Biochemist: Which surface does this nanobody cover on its target, a bacterial TfoX N-terminal domain-containing protein?

The target is: MPYNKEIEDRIDALIRTWPNIDKKKMFGGICYLINGNMCFGIWKDYLIVRASVETTGKKLQEKHVKPFDITGKPMKGWFMVEQEGWRTPEDLGVWLTIGKDFALTLPEK

The starting binder is: QVQLQESGGGLVQAGGSLRLSCAASGNIDDDPAMGWYRQAPGKEREFVAAILVGDDTFYADSVKGRFTISRDNAKNTVYLQMNSLKPEDTAVYYCASLFGDYWGQGTQVTVSS

Predicted complex (target, then binder):
């Protein structure tokens, strides 16, 4: 399994009423976009979240938050969250909203 | 499952250009998120460029302004346009999926002075 489908089902349940959101499968993951800008995704058992550089710096201090370093070094404005960081639907929804709000600040693609 | 095949490497004079291609084949689902890496003799593999599903791009500082990553989703192919090449760019260049464990076999780029 390239990624955990249970995570996908949980995300989809929370965002089903969100407008202008697209979902694209990738090799080894899944990506969610708002107006053509990636906002969050799934890689293995991690939730990937996009945010401002400032928000990312703050969130990296929290438990269960790790740098998103798929390129071999941390990507500024991106982080990933272990499952313990979003066990409840409420906690998951907070992370998804962070990614949504940041993506909505970007020019539509 | 998925096969990645690089092409376009070769010998070029400093200041010259090359375009690398990475064709993906096999059980392909959607637009890939892809990267280029390189490895010079005796050195560790290093990140060069990446393109995400939304077409956001990222570059190593050493190649910014000289290299451009792009893709043609209809052909499942990612490109690396390398301009203003320097001898320091000499390496084996690898194409890889960013989120998966798929790697190409590599293509040699040699930049002579």
């Amino acid at each position: 399994m390239p990624y955990n489908k249970e995570i996908e089902d949980r995300i989809d349940a929370l965002i089903r009423t969100w407008p202008n959101i697209d979902k694209k499968k990738m090799f080894g993951g899944i990506c969610y976009l708002i107006n053509g800008n990636m906002c969050f995704g799934i890689w293995k058992d991690y939730l990937i979240v996009r945010a401002s550089v400032e928000t990312t710096g703050k969130k990296l201090q929290e438990k269960h938050v790790k740098p998103f370093d798929i390129t071999g070094k941390p990507m500024k404005g991106w982080f990933m969250v272990e499952q313990e960081g979003w066990r409840t639907p409420e906690d998951l929804g907070v992370w998804l909203t962070i990614g949504k709000d940041f993506a909505l600040t970007l020019p539509e693609k | 499952q998925v096969q990645l095949q690089e092409s376009g490497g070769g010998l070029v004079q400093a200041g010259g250009s090359l375009r690398l291609s990475c064709a993906a084949s096999g059980n392909i689902d959607d637009d890939p998120a892809m990267g280029w890496y390189r490895q010079a003799p005796g050195k560790e593999r290093e990140f060069v460029a990446a393109i995400l599903v939304g077409d956001d791009t990222f570059y190593a500082d050493s190649v910014k302004g000289r290299f451009t990553i792009s893709r043609d989703n209809a052909k499942n192919t990612v490109y690396l346009q390398m301009n203003s090449l320097k001898p320091e760019d000499t390496a084996v260049y690898y194409c890889a999926s960013l989120f998966g464990d798929y790697w190409g076999q590599g293509t040699q780029v040699t930049v002579s002075s």

Structural biologist: A patch of strands and loops, where target Met26, Phe27, Trp43, Phe68, Ile70 and Trp78 offer hydrophobic surface, and Lys24, Lys25, Arg50 and Lys109 add positive charge. Numbering is sequential along each chain, not by antibody convention. All structures and outcomes here are computed predictions, untested by experiment.

Biochemist: How would you describe the impact of the binder edit L98Y?

Structural biologist: Negative, the prediction says. Leu98 in CDR3 rests against target Ile70, whereas the mutant cannot be placed reliably. A rigid aromatic ring may fit poorly here.

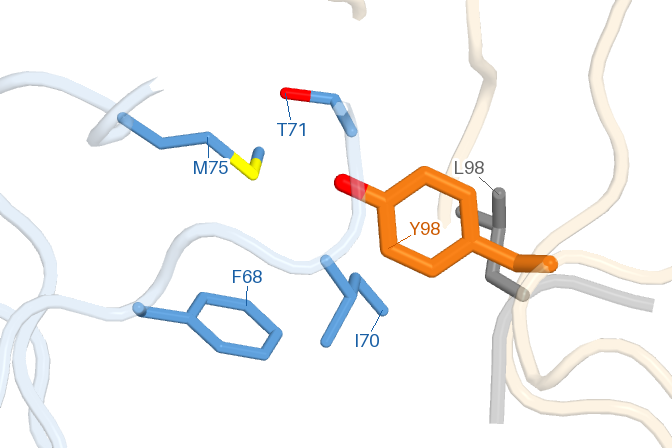
L98Y, with the old side chain gray, the new one orange, and target Phe68, Ile70, Thr71 and Met75 blue. In every panel, a dashed line is a polar contact in that particular model; the text goes by what most predictions agree on, which may be fewer bonds.

Biochemist: Does combining G54M, L98F and F99I hurt binding?

Structural biologist: Yes, it is predicted to. In the parent sequence, the Gly54 backbone in CDR2 hydrogen-bonds to target Lys109, Leu98 meets target Ile70, and Phe99 nestles among target Met26, Trp43, Phe68 and Ile70. No convincing pose emerges, and the blame cannot be divided among the edits.

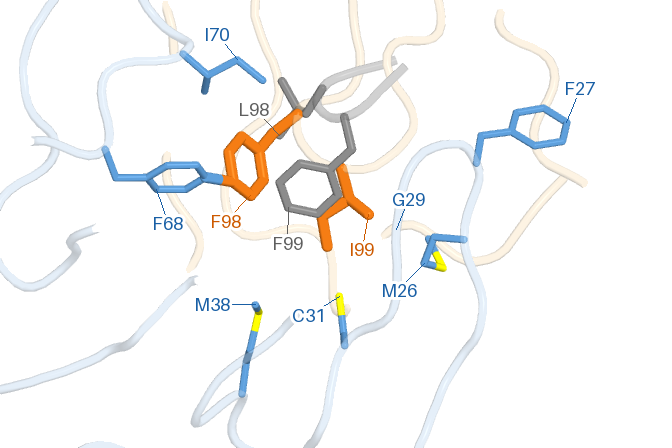
F99I and L98F with target Met26, Phe27, Phe68 and Ile70.

Biochemist: Would it bind better or worse after L52M and G54K?

Structural biologist: Neither; predicted binding is similar. In CDR2, Met52 only grazes target Met38 and Trp78, where leucine sits against Trp78. Lys54 merely brushes target Lys109, losing the hydrogen bond. New contacts from binder Asp29 to target Met26 and Phe27 may compensate. The parent sequence stays.

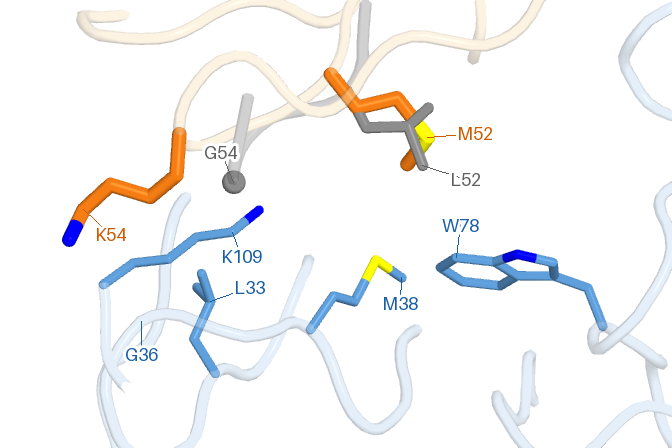
G54K and L52M with target Leu33, Met38, Trp78 and Lys109.

Biochemist: What is the impact of L98M with G100Q?

Structural biologist: Positive, as modelled, and both enter the parent sequence. Residue 98 moves from target Ile70 to Met26 and Phe68, while Gln100 gives up glycine's backbone hydrogen bond to target Phe27 and just skims Ile70. Binder Phe99 trades target Ile70 for Ile48. Flexible methionine may suit this hydrophobic patch, though neither edit is isolated.

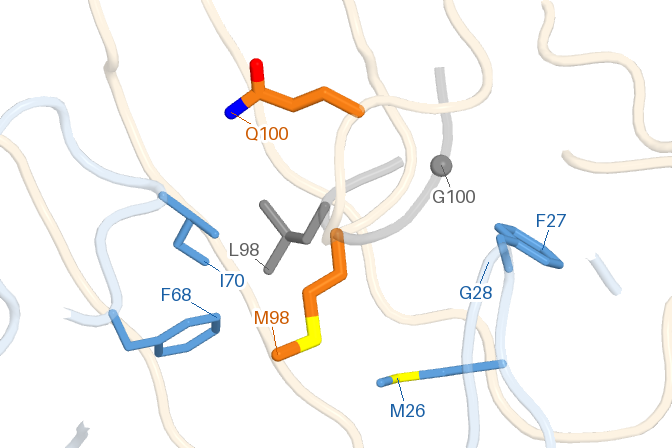
L98M and G100Q with target Met26, Phe27, Phe68 and Ile70.

Biochemist: Does D29T hurt binding?

Structural biologist: Yes, badly, according to the prediction. Asp29 in CDR1 lies against target Lys25, and the threonine mutant has no dependable pose. That contact alone doesn't explain so large a loss.

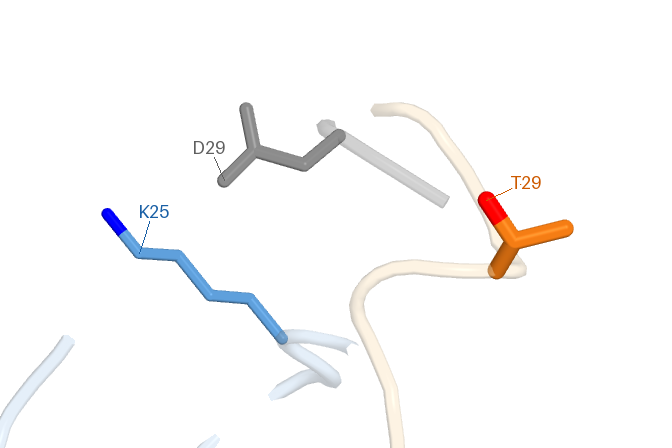
D29T laid onto the parent's pose, with target Lys25.

Biochemist: Better or worse after D55M?

Structural biologist: Much worse, as computed. Asp55 in CDR2 hardly reaches target Lys109, yet the mutant cannot be positioned with confidence. Its charge may matter near that lysine, or it may help shape the loop.

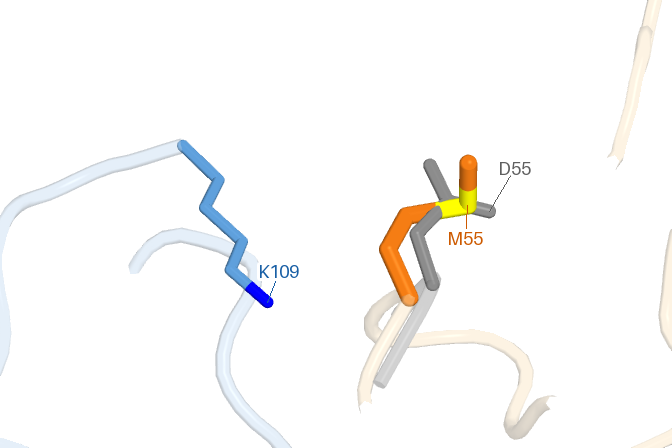
D55M with target Lys109.

Biochemist: What effect does D101T have?

Structural biologist: A negative one is expected. Asp101 in CDR3 only brushes target Pro2, Gly28 and Trp43, but with threonine the placement becomes uncertain. Such light contacts offer little explanation.

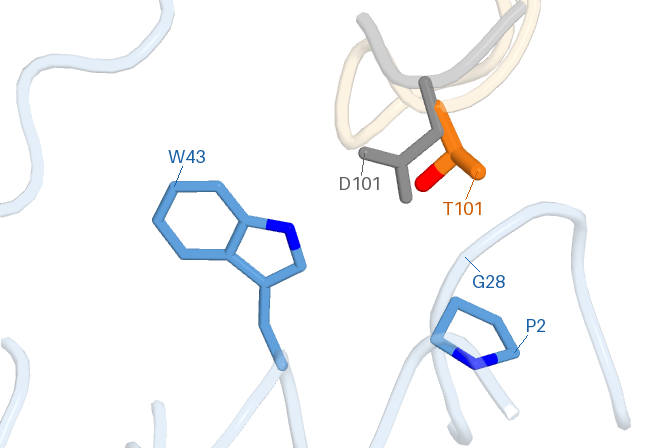
D101T with target Pro2, Gly28 and Trp43.

Biochemist: Does D56W hurt?

Structural biologist: Yes, predicted binding falls sharply. Asp56 in CDR2 forms salt bridges with target Arg50 and Lys109. Bulky, neutral tryptophan cannot replace them, which probably explains why no credible pose remains.

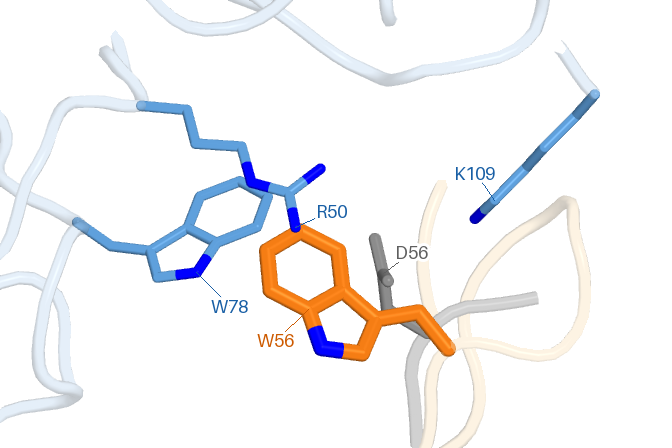
D56W laid onto the parent's pose, with target Arg50, Trp78 and Lys109.

Biochemist: Would S97R bind better or worse?

Structural biologist: Worse, in the model. This CDR3 position still meets target Phe27, but the binder shifts, perhaps to accommodate arginine. Despite fresh contacts elsewhere, binder Val2 and Ala24 leave target Phe27, and binder Asp31 loses its salt bridge to target Lys24.

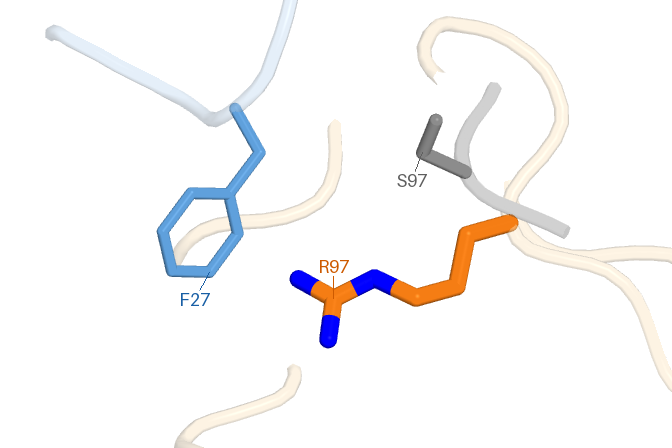
S97R with target Phe27.

Biochemist: How would you describe S97A with F99Y?

Structural biologist: Negative, by prediction. Ala97 keeps target Phe27, while Tyr99 loses target Ile48 and picks up Phe27 and Ile70. Binder Ala24 and Met34 lose their hold on target Phe27. The added hydroxyl may suit the hydrophobic site poorly, but either edit could be responsible.

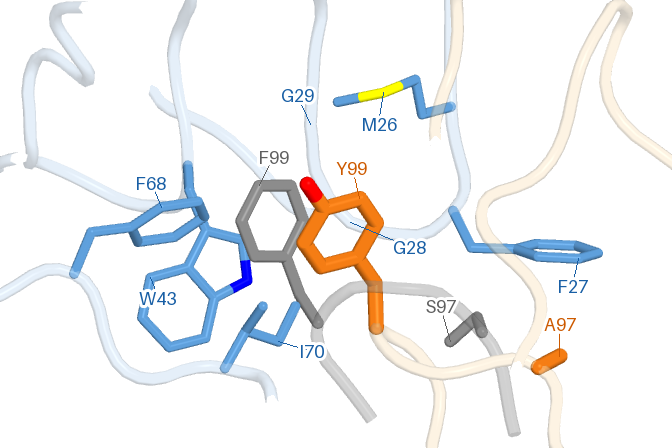
F99Y and S97A with target Met26, Phe27, Trp43, Phe68 and Ile70.

Biochemist: Does F99A hurt binding?

Structural biologist: Yes, the computed loss is large. Phe99 fills the space among target Met26, Trp43, Ile48 and Phe68. Alanine presumably leaves it empty, and the mutant finds no reliable placement.

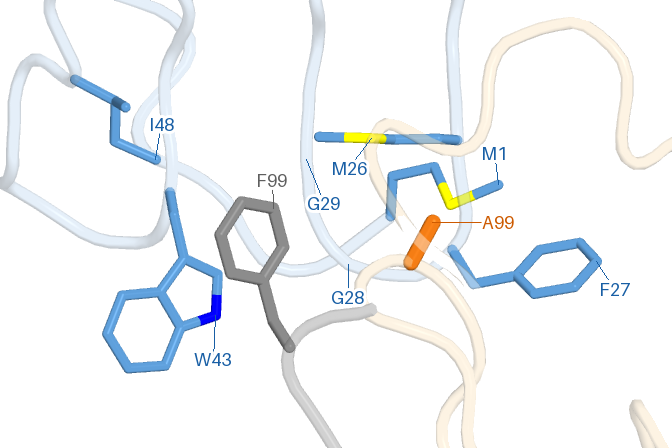
F99A laid onto the parent's pose, with target Met26, Trp43 and Ile48.

Biochemist: Better or worse with D30E, L52M and Y102D?

Structural biologist: Worse, the model suggests. In CDR1, Glu30 loses aspartate's hydrogen bond to the target Lys25 backbone. Met52 retains target Trp78, while Asp102 in CDR3 drops tyrosine's contact with target Phe27. Binder Met98 also leaves target Met26. No single edit can be blamed.

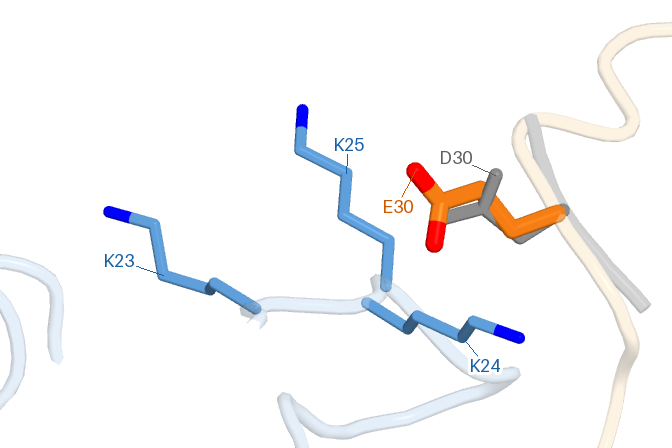
D30E with target Lys23, Lys24 and Lys25.

Biochemist: And the impact of Y102K alone?

Structural biologist: Negligible, the model predicts, so the parent sequence stands. Lys102 also loses target Phe27, and the binder shifts, with its Asp29 replacing Asp31 in the salt bridge to target Lys24. The tyrosine therefore seems dispensable.

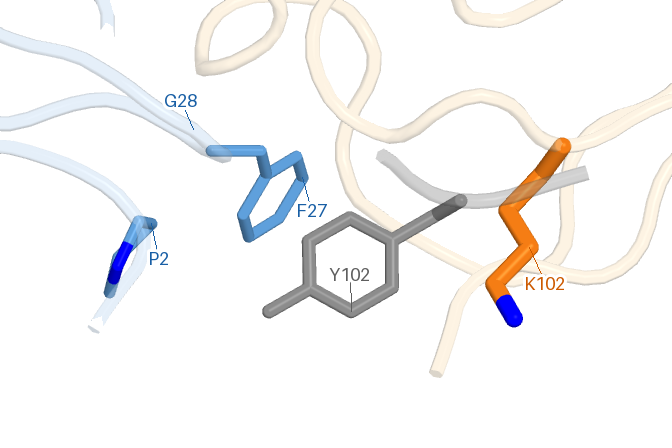
Y102K with target Pro2, Phe27 and Gly28.

Biochemist: Does D56Y with M98Y hurt binding?

Structural biologist: Yes, the predicted drop is steep. In the parent sequence, Asp56 pairs with target Arg50 and Lys109, and Met98 lies against target Met26 and Phe68. The mutant has no trustworthy pose. Lost charge and added bulk could both contribute, as the earlier aromatic edits at these positions suggest.

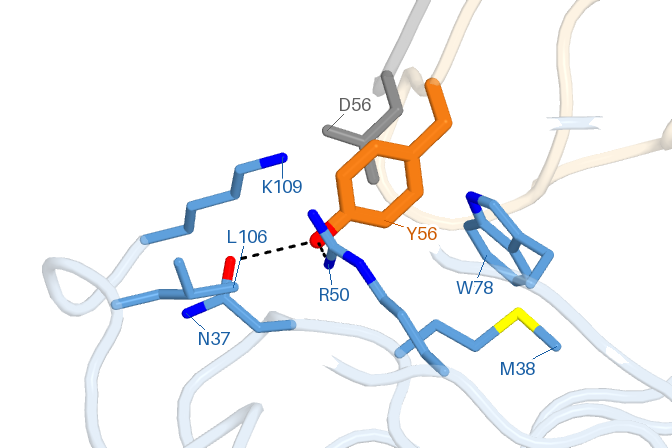
D56Y with target Met38, Arg50, Trp78 and Lys109.

Biochemist: Would it bind better or worse after D29V?

Structural biologist: Better, by prediction, and the edit joins the parent sequence. Residue 29 leaves target Lys25 and just grazes Phe27. As the binder shifts, its Asp30 gains a backbone hydrogen bond with target Phe27 and its Pro32 meets target Met26 and Gly29, although the salt bridge to target Lys24 goes. Rearrangement may be the benefit, but why similarly shaped threonine fares so differently is unclear.

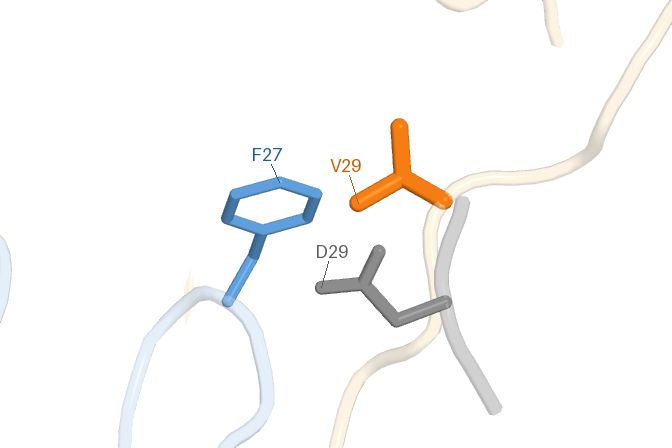
D29V with target Phe27, the old binder laid onto the new pose.

Biochemist: What is the impact of V53P, F58Y and D101E together?

Structural biologist: Strongly positive, as modelled, and all three are carried forward. In CDR2, Pro53 keeps target Cys31 and exchanges Lys24 and Met26 for Met38, while Tyr58 stays against target Met75 and now hydrogen-bonds to Trp78. Glu101 touches and hydrogen-bonds to target Trp43, where the parent's shorter aspartate has no steady contact. The binder shifts again, returning its Val2 and Ala24 to target Phe27. Polar groups that reach both tryptophans may help, but no edit can take the credit alone.

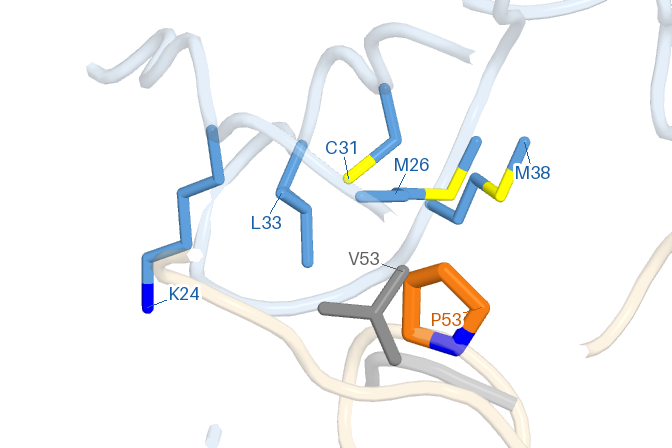
V53P with target Lys24, Met26, Cys31 and Met38.

Biochemist: Does A33S hurt binding?

Structural biologist: No, it is predicted to help, and it is kept. Ala33 in CDR1 only skims target Phe27, and serine touches target Met26 and Phe27 just as lightly. The benefit may be indirect, since binder Asp31 gains target Met26 and Cys31, and binder Met98 reaches target Trp78.

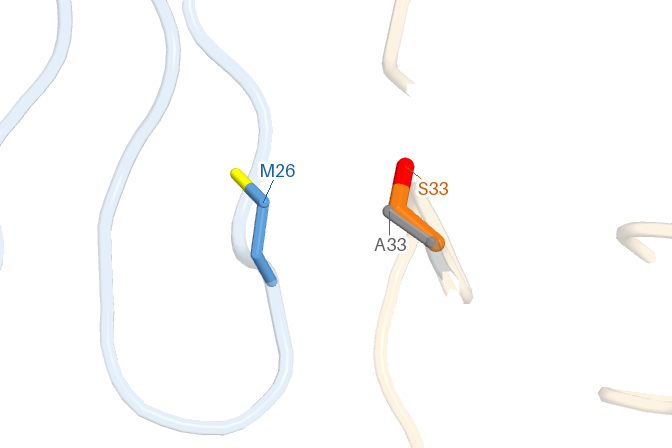
A33S with target Met26.

Biochemist: Which design comes out best overall?

Structural biologist: That last mutant, carrying D29V, A33S, V53P, F58Y, L98M, G100Q and D101E. It is predicted to bind far better than the start, with a confidently modelled interface.

Its sequence is: QVQLQESGGGLVQAGGSLRLSCAASGNIVDDPSMGWYRQAPGKEREFVAAILPGDDTYYADSVKGRFTISRDNAKNTVYLQMNSLKPEDTAVYYCASMFQEYWGQGTQVTVSS

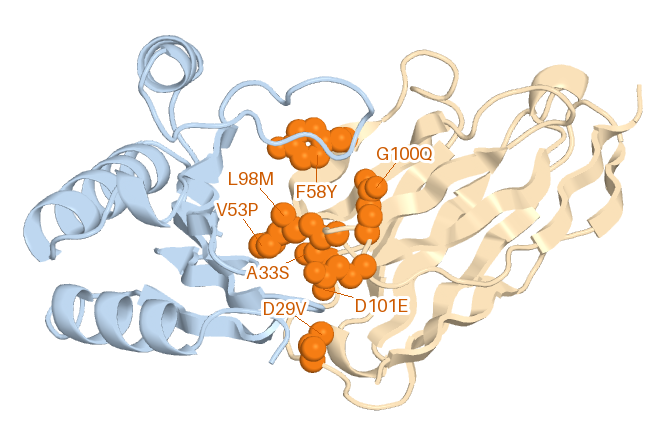
The final complex, with the target pale blue, the binder pale orange, and side chains that differ from the start as orange spheres.

Biochemist: So what does this target want from a binder?

Structural biologist: The predictions favor two binder anchors: Phe99 among target Met26, Trp43, Ile48 and Phe68, and negatively charged Asp56 against target Arg50 and Lys109. Around them, they favor Val29, Ser33, Asp55 and a small residue at 97, which helps binder Val2, Ala24, Pro32 and Met34 enclose target Phe27. Flexible, hydrophobic Met98 is favored together with Gln100, as is compact Pro53 with Tyr58 and Glu101, the hydrogen-bond partners of the target's tryptophans. They disfavor aromatic rings at binder positions 56 and 98, alanine at 99, arginine at 97, methionine at 55, and threonine at 29 or 101.